Biochemist: The target is a helix-turn-helix transcriptional regulator from Eubacteriales.

Target sequence: MQSYERKQGRQMPQFVQTEQQRELIESLVRELPLYRKKMHMSQAELGDAIGKSRQKISEMERGAAPLGWDTYLAILMVLGAHGVLEPRGRDAERLAATGKLIGGRIRL

Starting minibinder: MLKALKVLYEKAAPEFKPIIKKLIEAFENGPSPNPADLDVDFDEIDRMLEEIGPTDEGIIKLAIRLLLEYIREQKAAKAAQ

This is the structural model for those sequences.
Amino acid sequence: MQSYERKQGRQMPQFVQTEQQRELIESLVRELPLYRKKMHMSQAELGDAIGKSRQKISEMERGAAPLGWDTYLAILMVLGAHGVLEPRGRDAERLAATGKLIGGRIRL
Amino acid sequence: MLKALKVLYEKAAPEFKPIIKKLIEAFENGPSPNPADLDVDFDEIDRMLEEIGPTDEGIIKLAIRLLLEYIREQKAAKAAQ
């Protein structure tokens, strides 16, 4: 097994989907200030809802902090609870893609 | 995660509340906030979700299914260590 042929710079099997995961998370984070304003929430209030500090939310919105699936899903739950996710289109596509990356298909 | 579930519990339609409550209780009564350590009856929750049907708050139903799938994967990953 050659190291460059092994693709050590790419994700190993447990991380093979990390690039796609990052793209989904970054897509959501890019719109997070818009969703937060639709919910009439400050960064501190959103942090309260998902168990993060205001500083952490600010870092996330600037792209300065990585997000794990647990934080990403917590955000999706809060957005869904407030009715700011569209039932079709980009938001629905993001949720479906998330299910595939977690390791299974969405069952409706 | 626990705080987000509580927000979801407060705003979700009544048919989702028993499911969300079970998830909240798993986090509150569990040994850690780590999803891999949660004691969740997946078959029971899956049956409850199927009984709700496909409509009304489809986004919330989908979010709950995503969380369940995430918990399953975390438990499977821990068991494989």
């Amino acid at each position: 097994m050659q190291s460059y042929e092994r693709k050590q710079g790419r994700q190993m099997p447990q991380f093979v989907q990390t690039e796609q995961q990052r793209e989904l998370i970054e897509s959501l984070v890019r719109e997070l200030p818009l969703y937060r304003k639709k919910m009439h929430m400050s960064q501190a209030e959103l942090g309260d809802a998902i168990g993060k500090s205001r500083q952490k939310i600010s870092e996330m919105e600037r792209g300065a902090a990585p997000l794990g699936w647990d934080t990403y899903l917590a955000i999706l739950m809060v957005l869904g609870a407030h009715g700011v996710l569209e039932p079709r289109g980009r938001d629905a596509e993001r949720l479906a893609a998330t299910g595939k990356l977690i390791g299974g298909r969405i069952r409706l | 995660m626990l705080k987000a579930l509580k927000v979801l519990y407060e705003k979700a339609a009544p048919e989702f509340k028993p499911i969300i409550k079970k998830l909240i209780e798993a986090f509150e009564n569990g040994p850690s906030p780590n999803p891999a350590d949660l004691d969740v009856d997946f078959d029971e929750i899956d049956r409850m979700l199927e009984e709700i049907g496909p409509t009304d708050e489809g986004i919330i139903k989908l979010a709950i299914r995503l969380l369940l799938e995430y918990i399953r994967e975390q438990k499977a990953a821990k068991a494989a260590q």

Structural biologist: All the structures and binding effects we discuss are computed, not measured.

Biochemist: What does L8->I/R65->N do to the binder?

Structural biologist: L8, on helix 1, rests against target M77 and A81, while R65, on helix 4, hydrogen-bonds to the backbone of target R107. The variant ranks far worse than the start. It yields no reliable bound structure, so I cannot describe new contacts or blame either substitution.

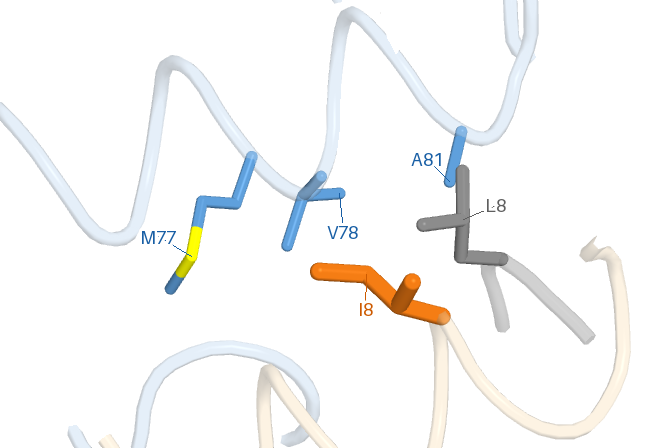
Binder L8->I near target M77, V78 and A81, with the old side chain gray, the new one orange and target residues blue. Throughout, dashed lines are the polar contacts of just the one model drawn; the text follows the consensus of the predictions, so the two can differ.

Biochemist: How about V7->Q/L62->F?

Structural biologist: V7, on helix 1, grazes target A49, A81 and H82; L62, on helix 4, lies against target L95, I106 and L108. The pair is computed to be unfavorable. Q7 contacts target A49 and hydrogen-bonds to H82, but F62 loses target I106. Binder R65 also loses its hydrogen bond, and binder L66 leaves target L73. Those losses may outweigh the new bond.

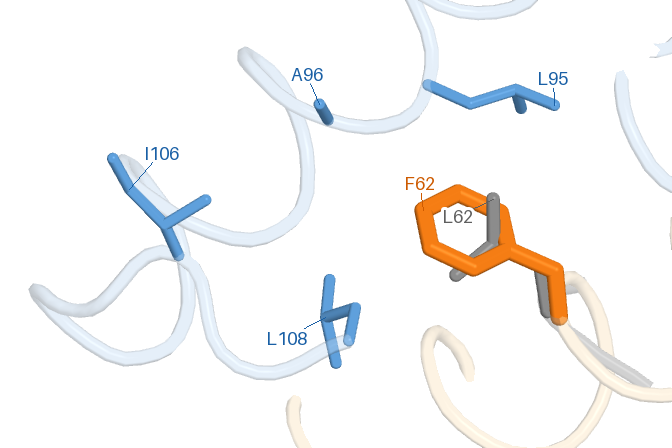
Binder L62->F beside target L95, I106 and L108.

Biochemist: And D46->E/L62->E?

Structural biologist: D46, on helix 3, has no consistent target contact, and L62 touches that same hydrophobic patch. This variant ranks far better and becomes the running best. E46 stays off the target, E62 keeps only target L95, and the binder loses R65's hydrogen bond and L66's contact with target I106. The contacts don't explain the gain, and neither substitution can take sole credit.

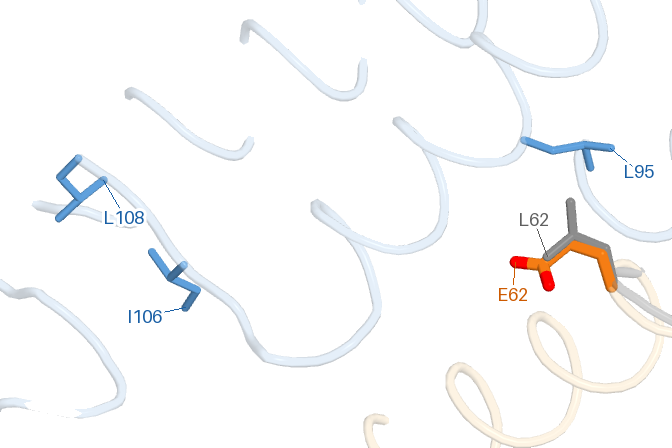
Binder L62->E with target L95, I106 and L108.

Biochemist: What happens with E69->W on that background?

Structural biologist: Binder E69, on helix 4, only brushes target I102 and G103. Tryptophan is predicted to impair binding. It meets the target's own W69 and I102, but the binder shifts and its M1 loses target M77. Accommodating the large ring may disturb packing elsewhere.

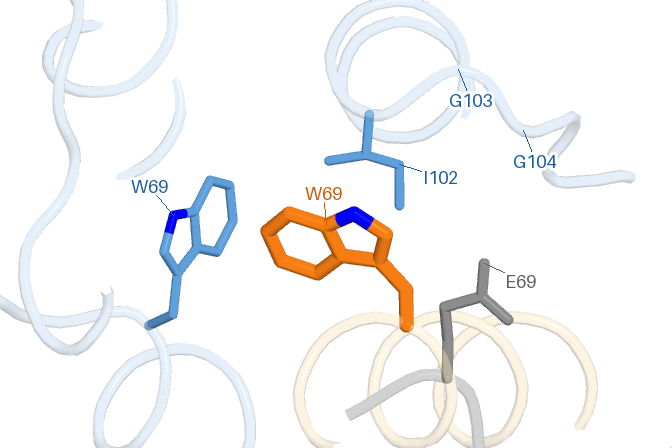
Binder E69->W among target W69, I102, G103 and G104.

Biochemist: What about E62->Y?

Structural biologist: E62 contacts just target L95. Tyrosine is predicted to be tolerated, with no real gain, so glutamate stays. Y62 hydrogen-bonds to the backbone of target L95 and extends its packing to I106, R107 and L108. Meanwhile binder I59 loses target P87 and binder L66 loses target L95, so the changes may cancel.

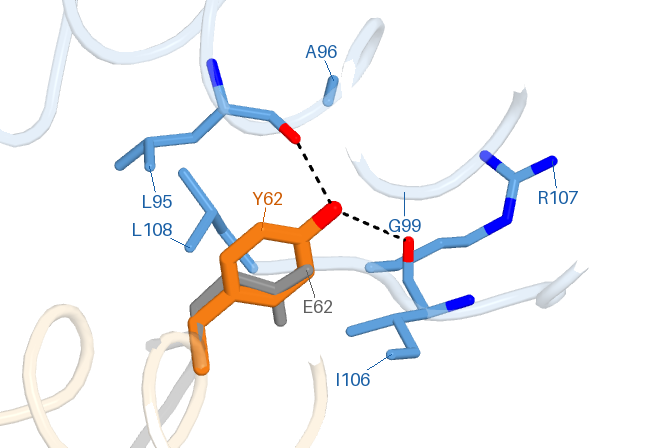
Binder E62->Y near target L95, I106, R107 and L108.

Biochemist: How does Y70->H fare?

Structural biologist: Binder Y70, on helix 4, nestles against target W69, D70, L73 and I102. Histidine comes out far behind in the prediction. It hydrogen-bonds to target D70 and keeps L73 and I102, but loses W69, while binder A4 and L8 both lose target M77. The larger tyrosine ring probably helps seat both helices in a way the new bond cannot replace.

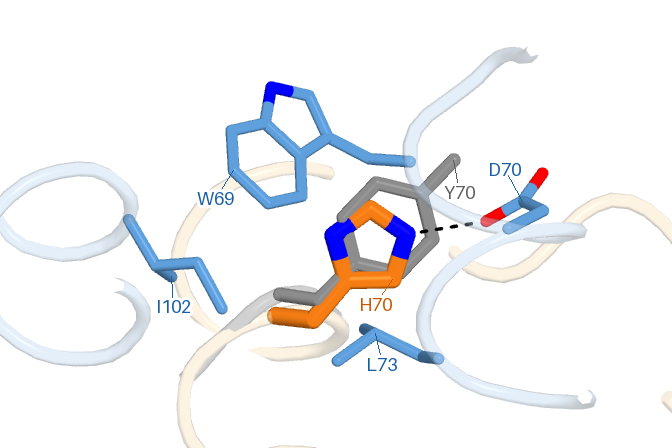
Binder Y70->H with target W69, D70, L73 and I102.

Biochemist: And I59->V/E62->M?

Structural biologist: I59, on helix 4, touches target loop residues L85, E86 and P87, and shares target L95 with binder E62. The variant ranks worse. The shorter V59 loses target E86, and M62 still reaches only L95. Reduced loop packing, or a hydrophobic methionine that gains no new partner, could be responsible.

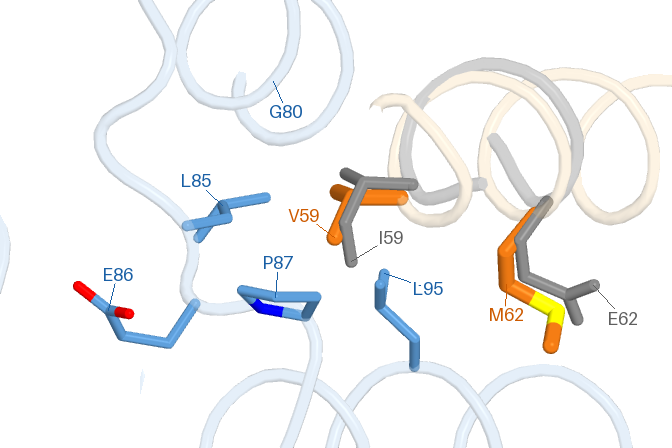
Binder I59->V/E62->M beside target L85, E86, P87 and L95.

Biochemist: What comes of K11->R/A77->I?

Structural biologist: K11, on helix 1, lies against target A81 and H82; binder A77, on helix 4, makes no lasting target contact. The pair is predicted to improve binding and becomes the running best. R11 keeps both contacts and adds a hydrogen bond to the backbone of target A81, while I77 remains off the interface. Arginine suits a backbone carbonyl near a helix end, but its contribution isn't isolated here.

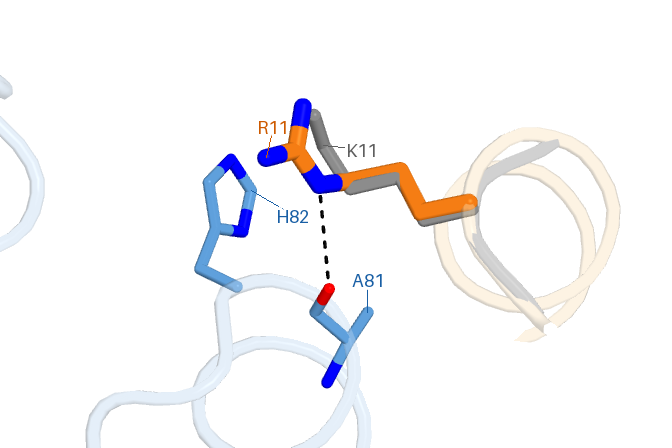
Binder K11->R next to target A81 and H82.

Biochemist: How about A4->L/E69->A?

Structural biologist: A4, on helix 1, forms a backbone-to-backbone hydrogen bond with target A49 and fits against A74 and M77. Binder E69 skims target G99, I102 and G103. The variant is computed to be strongly unfavorable, and no dependable complex emerges. Leucine may be too bulky where the backbones approach so closely, though the other substitution could contribute.

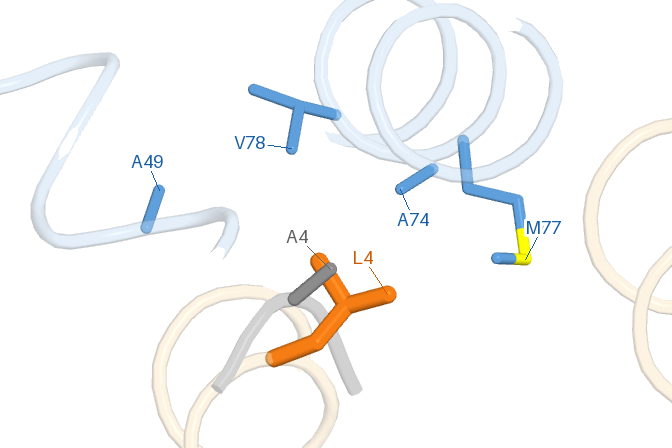
Binder A4->L among target A49, A74, M77 and V78.

Biochemist: And A4->G/E69->V, at the same positions?

Structural biologist: Again A4 starts snug against target A49, A74 and M77, with binder E69 only lightly engaged. This ranks far worse than the running best. G4 merely grazes target A49, M77 and V78, without the backbone hydrogen bond, while V69 contacts target I102. Losing alanine's methyl group and helix preference is a plausible cause, though valine also suits helices less well than glutamate.

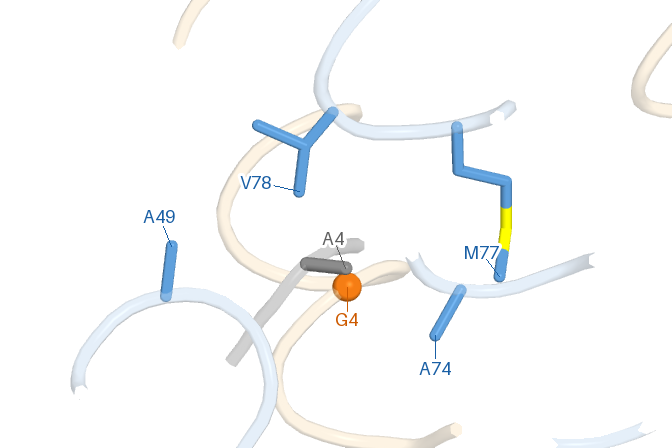
Binder A4->G with target A49, A74, M77 and V78.

Biochemist: What does R11->G do?

Structural biologist: R11 has its hydrogen bond to target A81 and its packing against A81 and H82. Glycine comes out behind in the prediction. Only a faint contact with target A81 remains, suggesting that a side chain here helps cover the target, stabilize helix 1, or both.

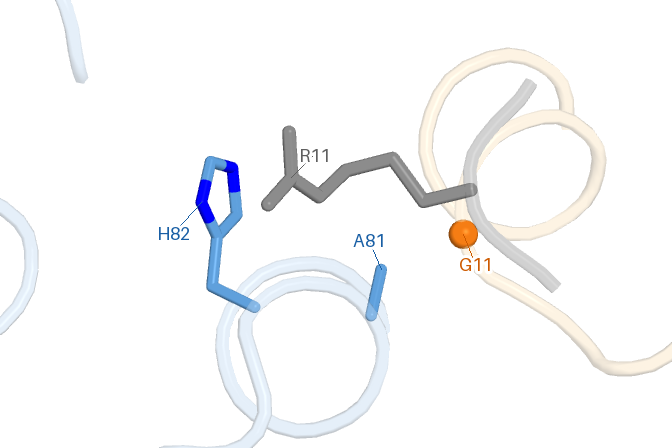
Binder R11->G beside target A81 and H82.

Biochemist: What about R11->E/L67->P?

Structural biologist: R11 engages target A81 and H82, and L67, on helix 4, lightly touches target L73 and M77. The combination is predicted to be severely damaging. E11 keeps the packing but lacks the hydrogen bond, and P67 meets target M77. Binder M1 loses target D70, and binder E62 and L66 trade target L95 for other partners. Proline may distort the helix, and glutamate cannot donate to a carbonyl, but their effects aren't separated.

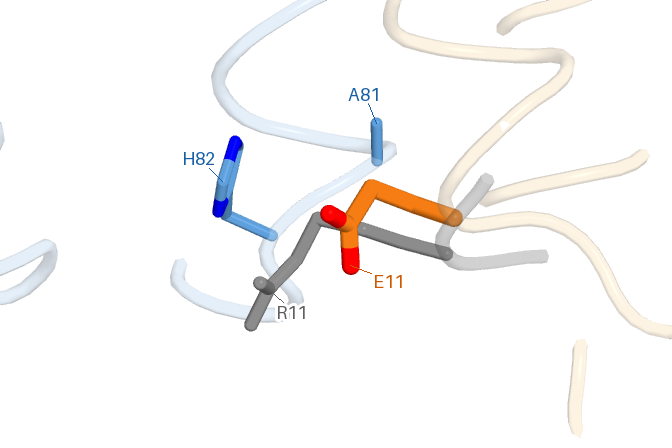
Binder R11->E near target A81 and H82.

Biochemist: How does A63->L fare?

Structural biologist: A63, on helix 4, scarcely reaches target M77. Leucine is computed to be favorable and joins the running best. It settles against target L76, probably filling hydrophobic space that alanine leaves empty. Binder V7 loses target V78, apparently an affordable cost.

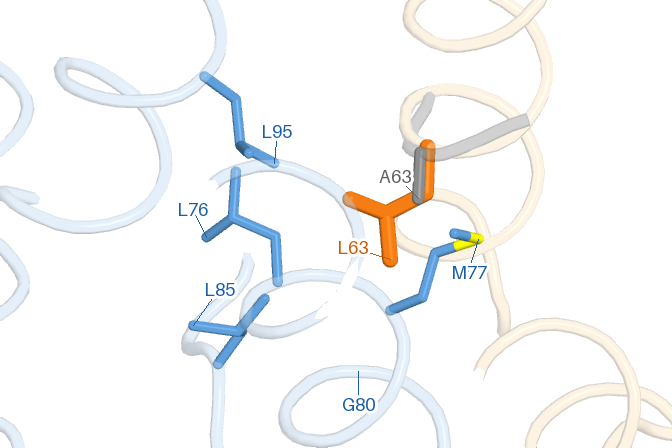
Binder A63->L among target L76, M77, G80, L85 and L95.

Biochemist: And G58->I/E69->F?

Structural biologist: G58, on helix 4, has no stable target contact, while E69 now rests on target I102. The variant ranks about level and isn't kept. I58 brushes target R107, and F69 contacts target I102 and G104. Binder E62 and L66 gain target I106 but lose L95, which looks like an exchange of contacts without net benefit.

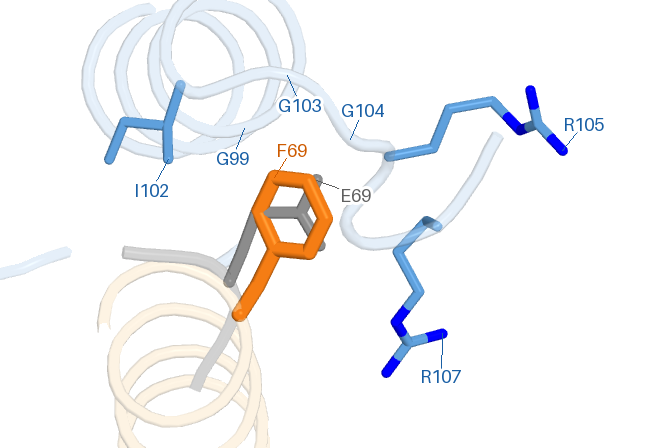
Binder E69->F near target I102, G103 and G104.

Biochemist: What happens with L63->F?

Structural biologist: L63 sits against target L76. Phenylalanine is predicted to impair binding greatly. The ring reaches target L73, L76 and M77, but binder M1, L66 and E69 lose target M77, L95 and I102, respectively. I infer that the space accommodates leucine, whereas a rigid ring pushes other parts of the interface apart.

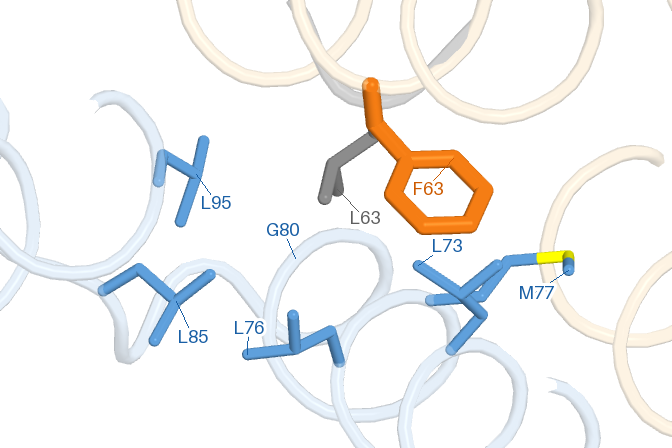
Binder L63->F with target L73, L76 and M77.

Biochemist: How about R11->K/I45->L?

Structural biologist: R11 hydrogen-bonds to target A81 and also touches H82; I45, on helix 3, has no persistent target contact. The prediction is essentially unchanged, so the running best stands. K11 retains the packing without the bond, L45 stays off the target, and binder V7 regains target V78. Arginine's hydrogen bond therefore seems dispensable, at least in this combination.

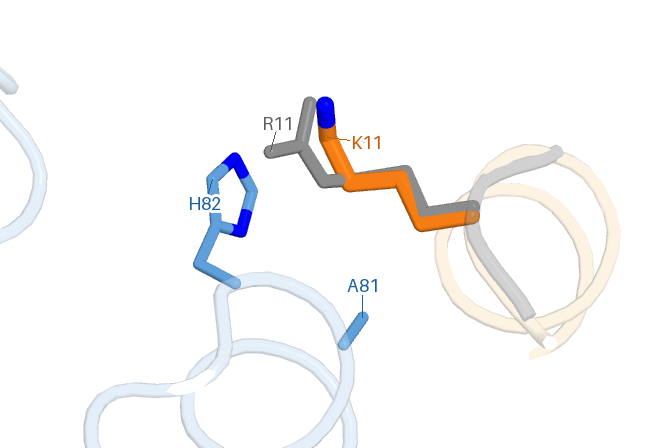
Binder R11->K beside target A81 and H82.

Biochemist: What does I59->V/E69->F give?

Structural biologist: I59 contacts target L85, P87 and L95, and binder E69 contacts target I102. The pair is predicted to be tolerated, without advantage, and isn't carried forward. V59 loses target L95, F69 touches target I102 and G103, and binder Y70 gains a hydrogen bond to target D70. Small gains and losses may balance.

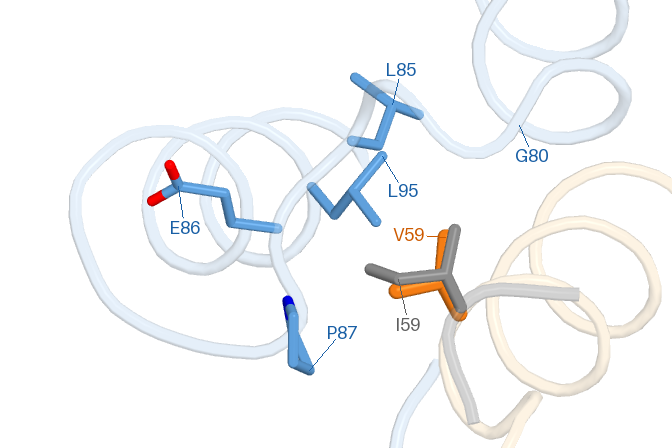
Binder I59->V near target L85, P87 and L95.

Biochemist: And E69->F alone?

Structural biologist: E69 again starts against target I102. The variant ranks about the same, so glutamate remains. F69 keeps that contact and adds target G103, which seems to be worth little. Since the outcome is similar with or without I59->V, valine appears tolerated too. That casts suspicion on methionine in I59->V/E62->M, though the background differs.

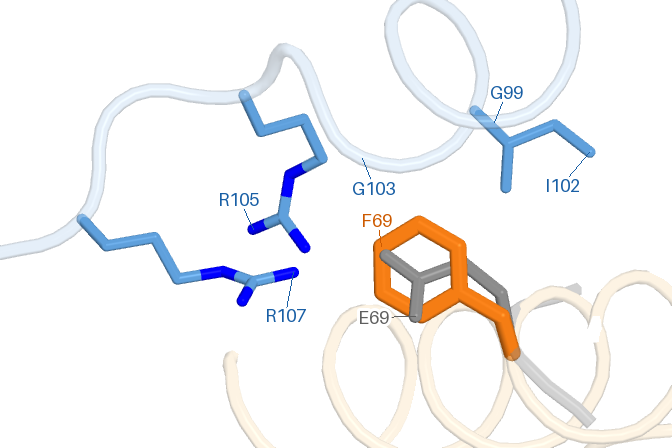
Binder E69->F with target G99, I102 and G103.

Biochemist: Which design is best overall?

Structural biologist: The one carrying K11->R/D46->E/L62->E/A63->L/A77->I. It ranks far better than the start, and its interface is predicted with confidence.

Final sequence: MLKALKVLYERAAPEFKPIIKKLIEAFENGPSPNPADLDVDFDEIERMLEEIGPTDEGIIKELIRLLLEYIREQKAIKAAQ

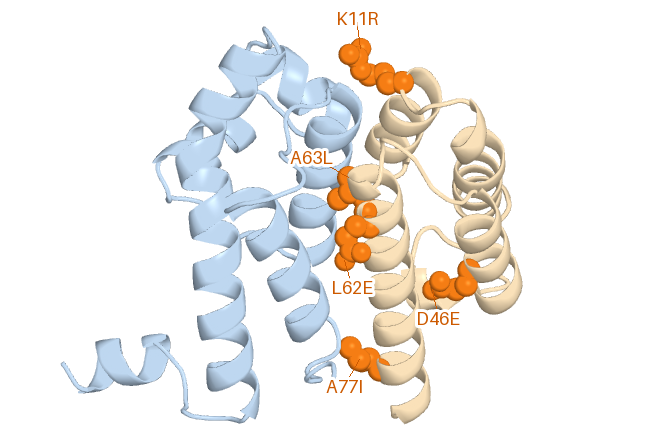
The whole final complex, with the target pale blue, the binder pale orange and side chains that differ from the start as orange spheres.

Biochemist: So what does this target want from a binder?

Structural biologist: The predictions favor two helices covering a largely hydrophobic surface with side chains of well-matched size. In and just before helix 1, binder M1, A4 and L5 gather around target M77, and binder L8 meets target A81. Alanine appears to suit position 4, where the backbone bonds to target A49, although its replacements come only in paired substitutions. Position 11 favors a long arginine or lysine against target A81 and H82.

On helix 4, the predictions favor isoleucine or valine at 59 against target L85 and P87, leucine at 63 against target L76, and tyrosine at 70 against target W69, D70, L73 and I102. Binder I60, L66 and L67 complete the packing. Glutamate and tyrosine do about equally well at 62, hinting that a polar tip suits that site, and position 69 accepts glutamate or phenylalanine.

In the binder, the predictions argue against glycine at 11, phenylalanine at 63, tryptophan at 69 and histidine at 70. With less certainty about the individual substitutions, they also disfavor resizing A4, putting proline in helix 4, and L8->I/R65->N. Above all, they discourage adding local contacts at the expense of the packing around target M77.